# Designing an antibody Fv against a bacterial XRE family transcriptional regulator

Target, a bacterial XRE family transcriptional regulator: MGNKYTVPLNVGAIRESCFRPADKWTPPTGDELRYLLENVLNLSQEGLARHVGVNGRTVRRWVNGESDIAYSVWCILCIDAGLPPIWK

Starting Fv, numbered sequentially along each chain: VH: QVHLVQSGAEVKKPGASVKVSCKASGYTFTSYQVHWVRQAPGQRLEWMGWINVRMGTTRYSQKFQDRVTITRDTSASTAYMELSSLRSEDTAVYYCALEILFYEVGGLPIWGQGTMVTVSS VL: DIVMTQSPDSLAVSLGERATINCKSSQNLRYGDSKNIFLAWYQQKPGQPPKLLFYWASSRASGVPDRFSGSGSGTDFTLTISSLQAEDVAVYYCHQYVTALRTFGGGTKVEIK

Here is the predicted structure of the unmutated complex.
């Protein structure tokens, strides 16, 4: 099957609603973020902190589910993962 | 359909290194990981590691971590696996395989033809 | 690391009879709250690369005959061939991809009795 672009599908651990424009977006859970970091990007939490310019404590809170990752930061990670812009 | 074409068979002496290439040709996906899996004659499949082709980041099996290096050349649509300090037990067929990110099909749907590496005195 | 244990190591089955291959993981193959089970099955014939049969435990890959089925949950998984054909003689492998460090089962050789 030829595949140019497809609608983003569940990568197995991340809900499709995490890949939507901001007004229809569900923030990923800490587990969903951890899956992207470990299984897709291979970025440590410290690596993510450096990559997006936040302190390590902020990233740990996202991964632990204590606060939600910002939509804009998530969009950057989706681009890094090879998805088209999810905000469109 | 995408195809993976691997470099040809290699014969090496103990202590040498081998570098196997895996070229993706045909219609390709926007994001994928290339996995390397080896199989000694008559033996089980052994996963060696993967590379995310967009980021260039890698993950290696603990067994091979000290000896394997996986790289890619995005302009050539080619991934490479280099195994150093070869021993006779490294004699195996080395496969590359694709994991397609953000796609309905999981696992490793696409495999190269395999590259035989023989390590002998 | 997640250990994948297949049984039996080999099995001989008469043509048209049922073949059952078991795979057991050392831990659950679900990730977080996802319902997906990160298990795949492959068929490998001599001199060929592995061919994907099932992904997400029970989802059939394109071109895989209806006589094959994948099932299971938790840590216990089964690949079933309901009516063995001559072309099904191969080694079958299970594979987990729930963690970044992937692992394969040891394989099950299926032969005609």

All structures and binding effects here are computed rather than measured, so however plausible, they remain predictions.

## CDR-L1 and the contacts near target Gly82 and Asn39

The first mutant combines VH R54I and VL F38W. VH Arg54 hydrogen-bonds to the backbone of target Ile79 and rests against Ile79 and Gly82, while VL Phe38 lies on target Gly12, Ala13 and Tyr35. The variant is predicted to be a far worse binder than the starting design, which remains the current lead.

VH Ile54 touches target Asp80 but has no side-chain donor for a hydrogen bond. VL Trp38 loses target Gly12, as does nearby VL Asn36, perhaps because the larger ring displaces CDR-L1. Either mutation could be responsible.

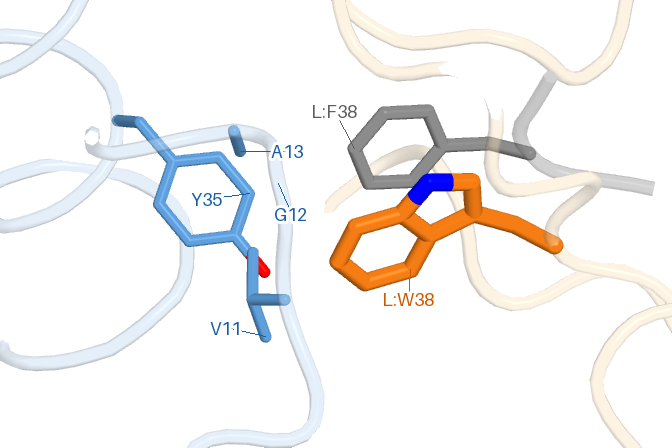
VL F38W beside target Val11, Gly12, Ala13 and Tyr35, with the old side chain gray, the new one orange and the target blue. Throughout, dashed lines are the polar contacts of just the one model drawn; the text follows the consensus of the predictions, so the two can differ.

The next mutant pairs VH S31G with VL A100P. VH Ser31 sits against target Gly82, and the backbone of VL Ala100 hydrogen-bonds to target Asn39. With both mutations, predicted affinity rises, and this mutant becomes the current lead.

VH Gly31 forms a backbone-to-backbone hydrogen bond with target Gly82, possibly because losing the side chain allows a closer approach. VL Pro100 trades its hydrogen bond for packing on target Glu38 and Asn39, and may stiffen CDR-L3. Their separate contributions are unknown.

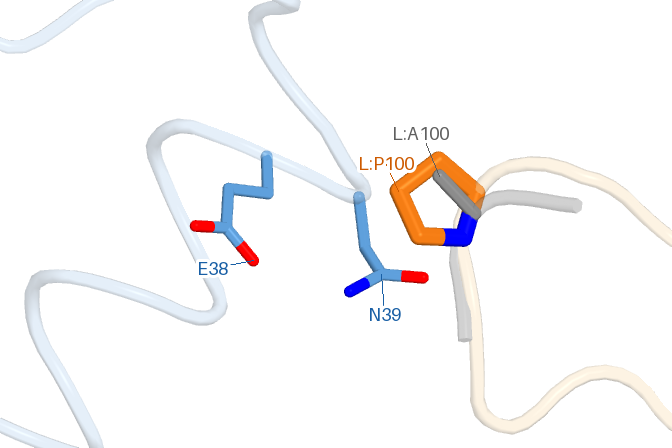
VL A100P beside target Glu38 and Asn39.

VL S34Y and N36D change two CDR-L1 residues that hydrogen-bond to the backbone of target Gly12, with VL Ser34 also touching Ala13. Against the current lead, the pair is predicted to leave a much poorer binder.

VL Tyr34 keeps its bond, but VL Asp36 only grazes target Asn10. Aspartate lacks asparagine's donor group, a likely cost, though the bulky tyrosine may also disturb the loop.

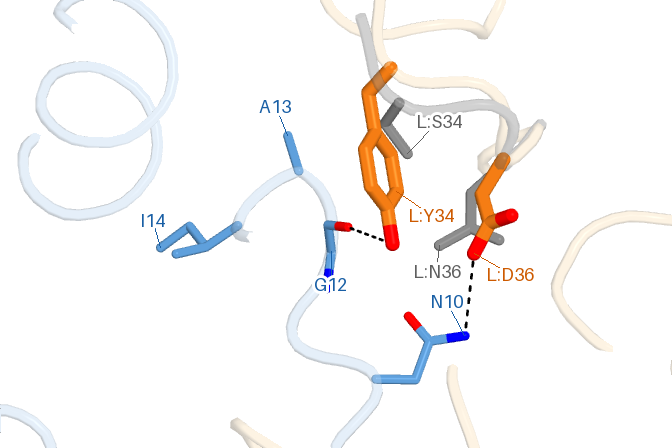
VL S34Y and N36D beside target Asn10, Gly12, Ala13 and Ile14.

VL F38I alone replaces the ring that covers target Gly12, Ala13 and Tyr35. This variant is modelled as a far worse binder than the current lead.

VL Ile38 reaches only target Gly12, and VL Asp33 now lies near the like-charged target Asp31. A branched aliphatic side chain apparently cannot stand in for the flat ring.

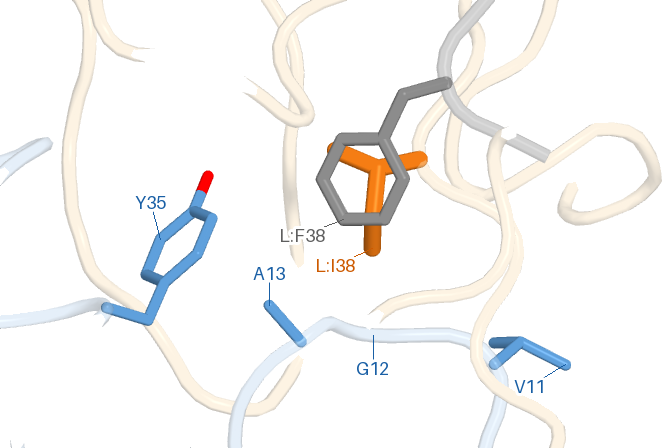
VL F38I beside target Val11, Gly12, Ala13 and Tyr35.

## The rim and the light-chain aromatics

VH F29N and R59N alter residues with only glancing contacts, VH Phe29 with target Thr6 and VH Arg59 with target Glu38 and Asn42. Should the binder carry both, its affinity is expected to hold about steady, so the current lead stays.

VH Asn29 brushes target Gly82 and Pro84, and VH Asn59 remains as loosely engaged as the arginine. Neither position seems to contribute much.

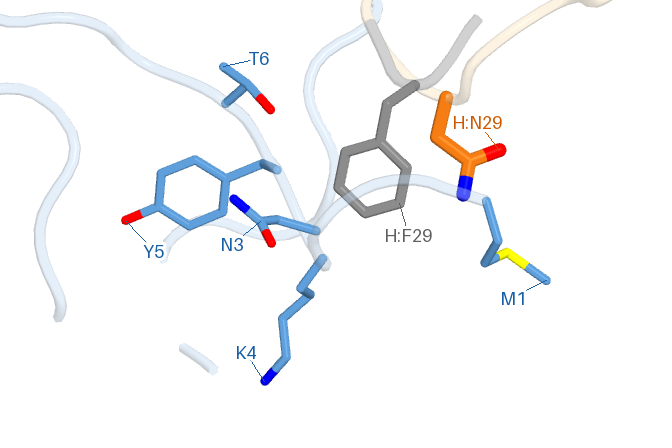
VH F29N beside target Met1, Asn3, Lys4, Tyr5 and Thr6.

VL Y31G removes a side chain that packs against target Ala13, Asp31 and Tyr35 and hydrogen-bonds to the Tyr35 backbone. The mutation is predicted to make a much poorer binder than the current lead.

VL Gly31 scarcely reaches target Ala13. VL Asp33 gains a hydrogen bond to target Thr29 but also approaches the negative Glu32. Losing both the ring and its hydroxyl probably removes an anchor.

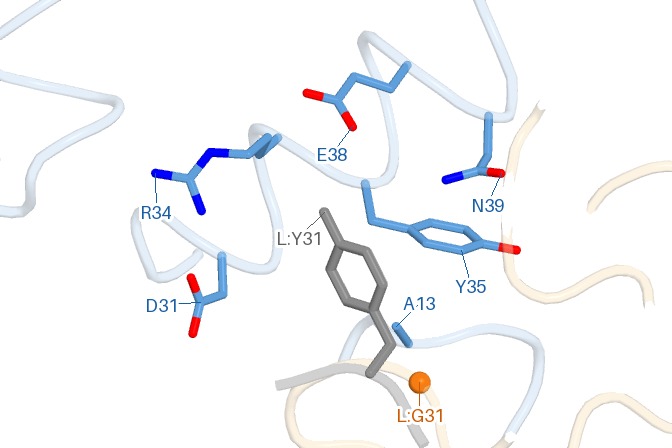
VL Y31G beside target Ala13, Asp31, Tyr35 and Asn39.

VH E104D comes with VL P100T. VH Glu104 only skims target Pro8, while VL Pro100 rests on target Glu38 and Asn39. The variant is computed to be a worse binder than the current lead.

VH Asp104 is just as peripheral, and VL Thr100 hydrogen-bonds to target Asn39 and the Glu38 backbone. Exposed hydrogen bonds must compete with water, so these may not repay the loss of proline's packing and rigidity, though the VH mutation could share the cost.

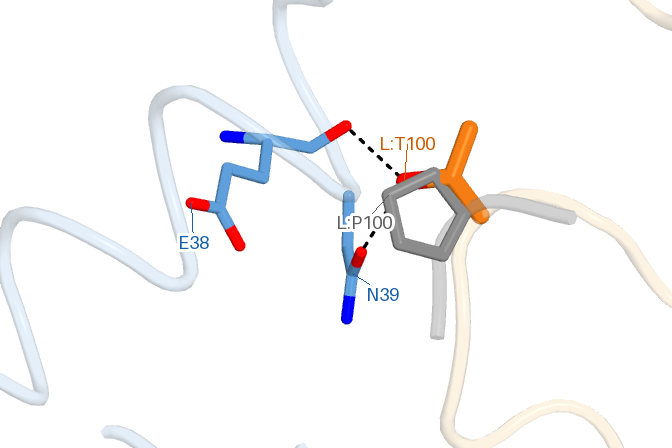
VL P100T beside target Glu38 and Asn39.

VL W56Y shrinks a CDR-L2 ring that lies against target Gly12. If the binder carries it, predicted affinity stays about the same, and the current lead is kept.

VL Tyr56 makes the same contact, suggesting that either aromatic covers this small patch adequately.

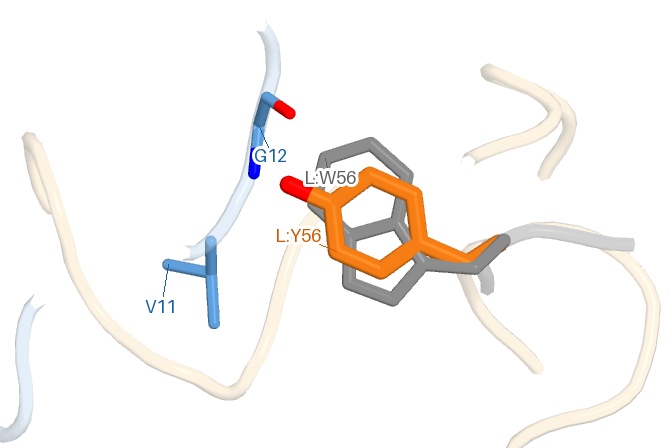
VL W56Y beside target Val11 and Gly12.

## CDR-H2 and the loops around CDR-H3

VH R54N shortens the residue that, in the current lead, hydrogen-bonds to the backbone of target Ile79 and touches Asp80 and Gly82. It is predicted to yield a better binder and becomes the current lead.

VH Asn54 bonds to the backbones of both target Ile79 and Asp80, while VH Asn52 gains a bond to the Ala81 backbone. Carbonyls at the end of a helix are often free to accept hydrogen bonds, and a short amide may serve them better than a long, flexible arginine.

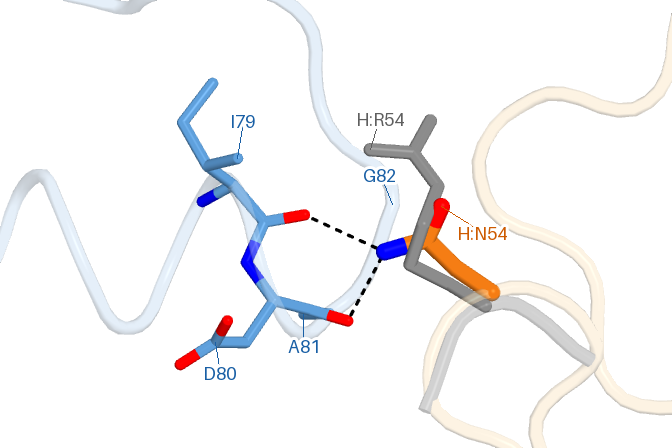
VH R54N beside target Ile79, Asp80, Ala81 and Gly82.

VH Y103D is combined with VL P100L. VH Tyr103 grazes target Pro8 and Asn10, and VL Pro100 sits on target Glu38 and Asn39. This variant is predicted to bind worse than the current lead.

VH Asp103 touches the target only lightly, and VL Leu100 keeps proline's partners, but VL Phe38 loses target Tyr35. That slip, a more flexible CDR-L3 or the new charge could each matter.

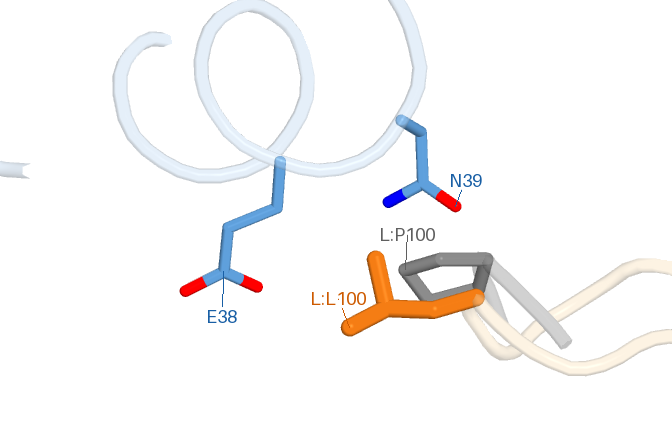
VL P100L beside target Glu38 and Asn39.

VH Q33R and F102I come together. VH Gln33 lightly touches target Asn39 and Val40, whereas VH Phe102 nestles among target Ile14, Phe19, Leu36, Val40 and Leu83. Should the binder carry both, its affinity is expected to fall.

VH Arg33 bonds to the target Asn39 backbone and packs on Val40, but VH Ile102 reaches only target Leu9 and Leu83. VH Asn52 and Asn54 lose their bonds to the target's Ile79–Ala81 backbone. An underfilled hydrophobic pocket is a likely cause, although the arginine may also shift the fit.

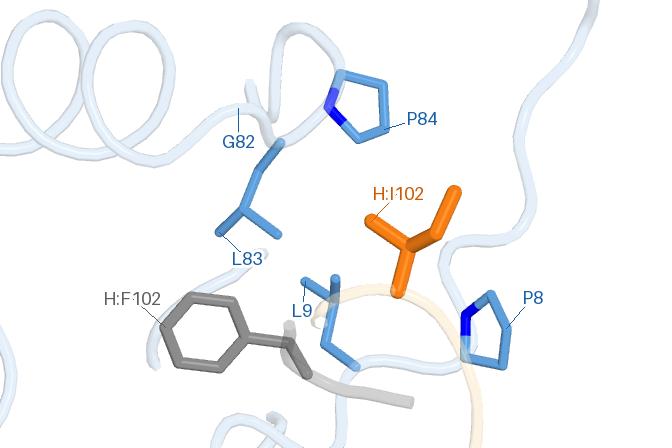
VH F102I beside target Pro8, Leu9, Gly82, Leu83 and Pro84, with the old binder laid onto the new pose.

VL F38N puts a small polar residue in place of the ring on target Gly12, Ala13 and Tyr35. Against the current lead, it is predicted to leave a far poorer binder.

VL Asn38 makes no lasting contact, and VL Tyr31 loses its bond to the backbone of target Asp31. As with isoleucine, the side chain seems unable to span the patch.

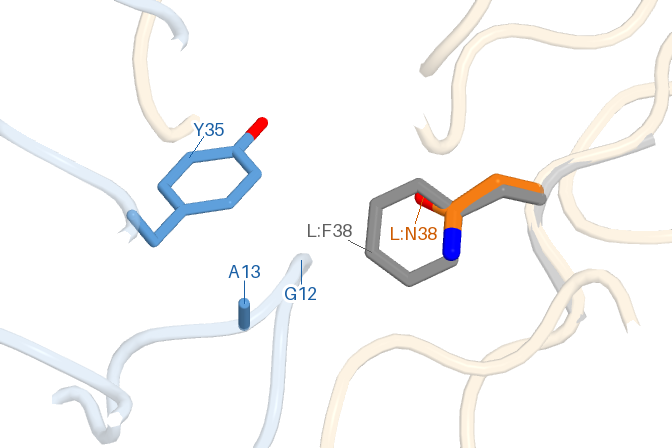
VL F38N beside target Gly12, Ala13 and Tyr35.

VL N36Q and F38W enlarge two neighbours: VL Asn36, which bonds to the target Gly12 backbone, and VL Phe38, which covers target Gly12, Ala13 and Tyr35. The variant is modelled as a much worse binder than the current lead.

VL Trp38 retains the ring's contacts, but VL Gln36 gives up the bond and leans on target Val11. VL Trp56 also loses target Gly12. This corner may have little room for extra bulk, though neither mutation is tested alone.

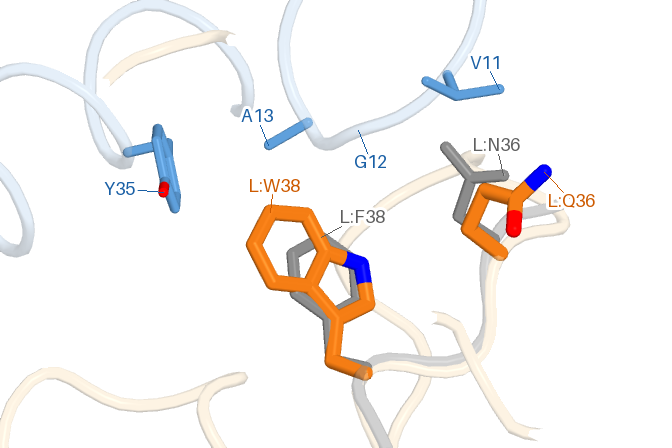
VL F38W and N36Q beside target Val11, Gly12, Ala13 and Tyr35.

## Around target Val40 and Asp80

VH L101M is paired with VL T99Y. VH Leu101 presses on target Val40, and VL Thr99 skims target Asn39. With these mutations, computed affinity falls below that of the current lead.

Both new residues keep the same contacts, but the bonds from VH Gly31 to target Gly82 and from VH Asn52 to target Ala81 disappear. A small shift in how the heavy chain sits may be responsible.

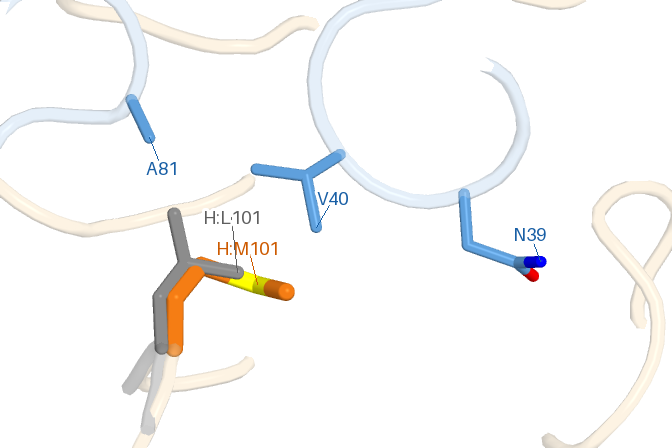
VH L101M beside target Asn39, Val40 and Ala81.

VH L101V shortens the same leucine on target Val40, alongside VL G32I, where the glycine just reaches target Asp31. The pair is predicted to make a poorer binder than the current lead.

VH Val101 still meets target Val40, and VL Ile32 packs on target Asp31, but VH Asn52 again loses target Ala81. Leucine's shape may help seat the heavy chain, or isoleucine may be awkward beside a charged residue.

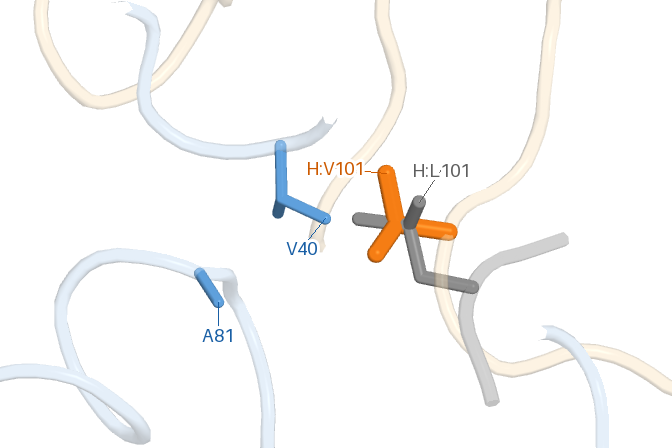
VH L101V beside target Val40 and Ala81.

VH N54R and VL P100A restore two starting residues. VH Asn54 bonds to the backbones of target Ile79 and Asp80, and VL Pro100 lies against target Glu38 and Asn39. The variant is expected to be a worse binder than the current lead.

VL Ala100 regains its backbone bond to target Asn39, but VH Arg54 bonds only to target Ile79, and VH Asn52 loses target Ala81. This agrees with the result for R54N alone and leaves proline's share unresolved.

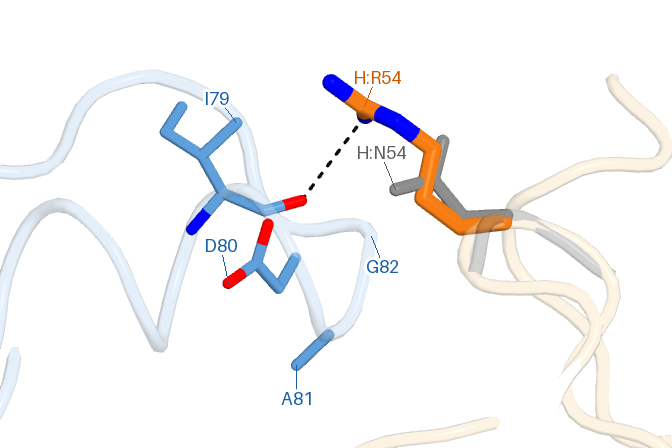
VH N54R beside target Ile79, Asp80, Ala81 and Gly82.

VH W50Y and VL Y31H exchange two rings for smaller ones. VH Trp50 covers target Asn39, Val40 and Asn42, while VL Tyr31 packs on target Ala13, Asp31 and Tyr35 and bonds to the backbones of the latter two. Should the binder carry both, its affinity is predicted to drop.

VH Tyr50 hydrogen-bonds to target Asn39 and Asn42 but leaves Val40. VL His31 keeps the packing without the bonds, suggesting that the tyrosine hydroxyl matters, though either mutation could account for the loss.

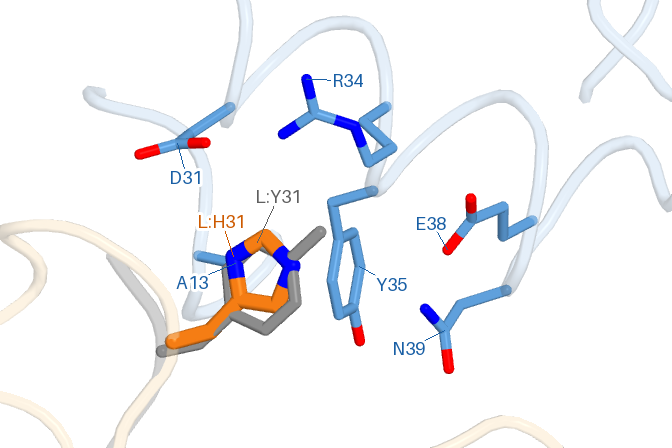
VL Y31H beside target Ala13, Asp31, Tyr35 and Asn39.

VH Q33L is combined with VH M55A. VH Gln33 brushes target Asn39 and Val40, and VH Met55 packs against target Leu41, Leu43 and Asp80. Against the current lead, the pair is predicted to give a better binder, and both mutations are kept.

VH Leu33 stays loosely engaged. VH Ala55 gives up methionine's packing but forms a backbone-to-backbone hydrogen bond with target Asp80, perhaps because CDR-H2 can settle closer. Leucine may also suit its surroundings better, so neither gets sole credit.

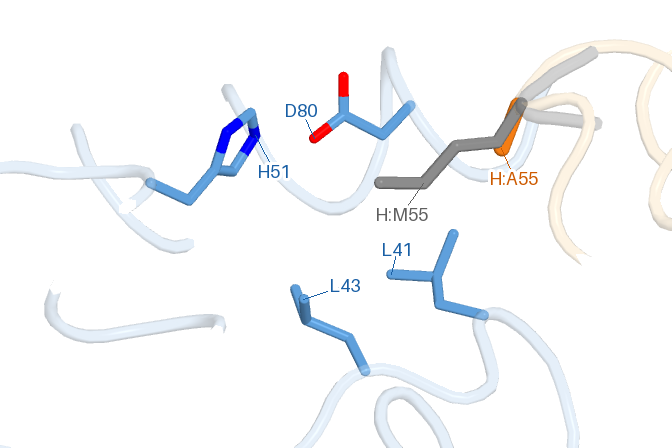
VH M55A beside target Leu41, Leu43, His51 and Asp80.

## What the target wants from a binder

The best design carries VH S31G, Q33L, R54N and M55A with VL A100P, and is predicted to bind far better than the start.

Final Fv: VH: QVHLVQSGAEVKKPGASVKVSCKASGYTFTGYLVHWVRQAPGQRLEWMGWINVNAGTTRYSQKFQDRVTITRDTSASTAYMELSSLRSEDTAVYYCALEILFYEVGGLPIWGQGTMVTVSS VL: DIVMTQSPDSLAVSLGERATINCKSSQNLRYGDSKNIFLAWYQQKPGQPPKLLFYWASSRASGVPDRFSGSGSGTDFTLTISSLQAEDVAVYYCHQYVTPLRTFGGGTKVEIK

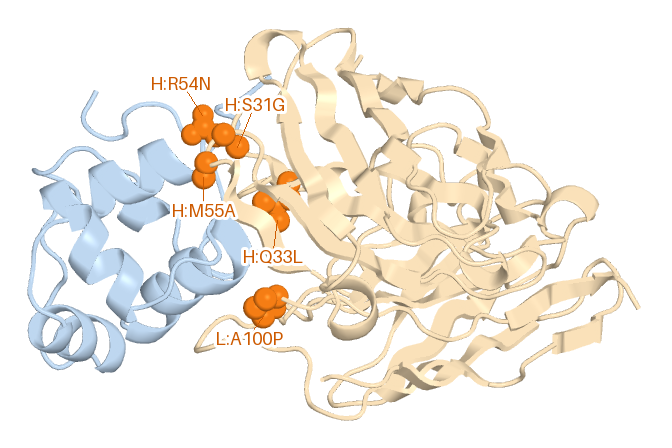
The whole final complex, with the target pale blue, the binder pale orange and side chains that differ from the start as orange spheres.

The predictions favor aromatic cover over target Gly12, Ala13 and Tyr35. The clearest needs are tyrosine at VL 31 and phenylalanine at VL 38, while VL 56 accepts tryptophan or tyrosine. Paired mutants also support keeping VL Ser34 and Asn36 bonded to the target Gly12 backbone, VH Phe102 in the pocket of target Ile14, Phe19, Leu36 and Leu83, and VH Trp50 and Leu101 on target Val40.

Along target Ile79 to Gly82, the predictions favor compact residues that hydrogen-bond to the backbone. Asparagine at VH 54 has direct support and works beside VH Asn52. VH Gly31 and Ala55, like VH Leu33 and VL Pro100 near target Asn39, improve the prediction as members of pairs.

The models argue against removing the CDR-L1 rings and, less directly, against crowding that loop, bringing its acidic residues near target Asp31 or Glu32, or adding contacts at the expense of the CDR-H2 hydrogen bonds.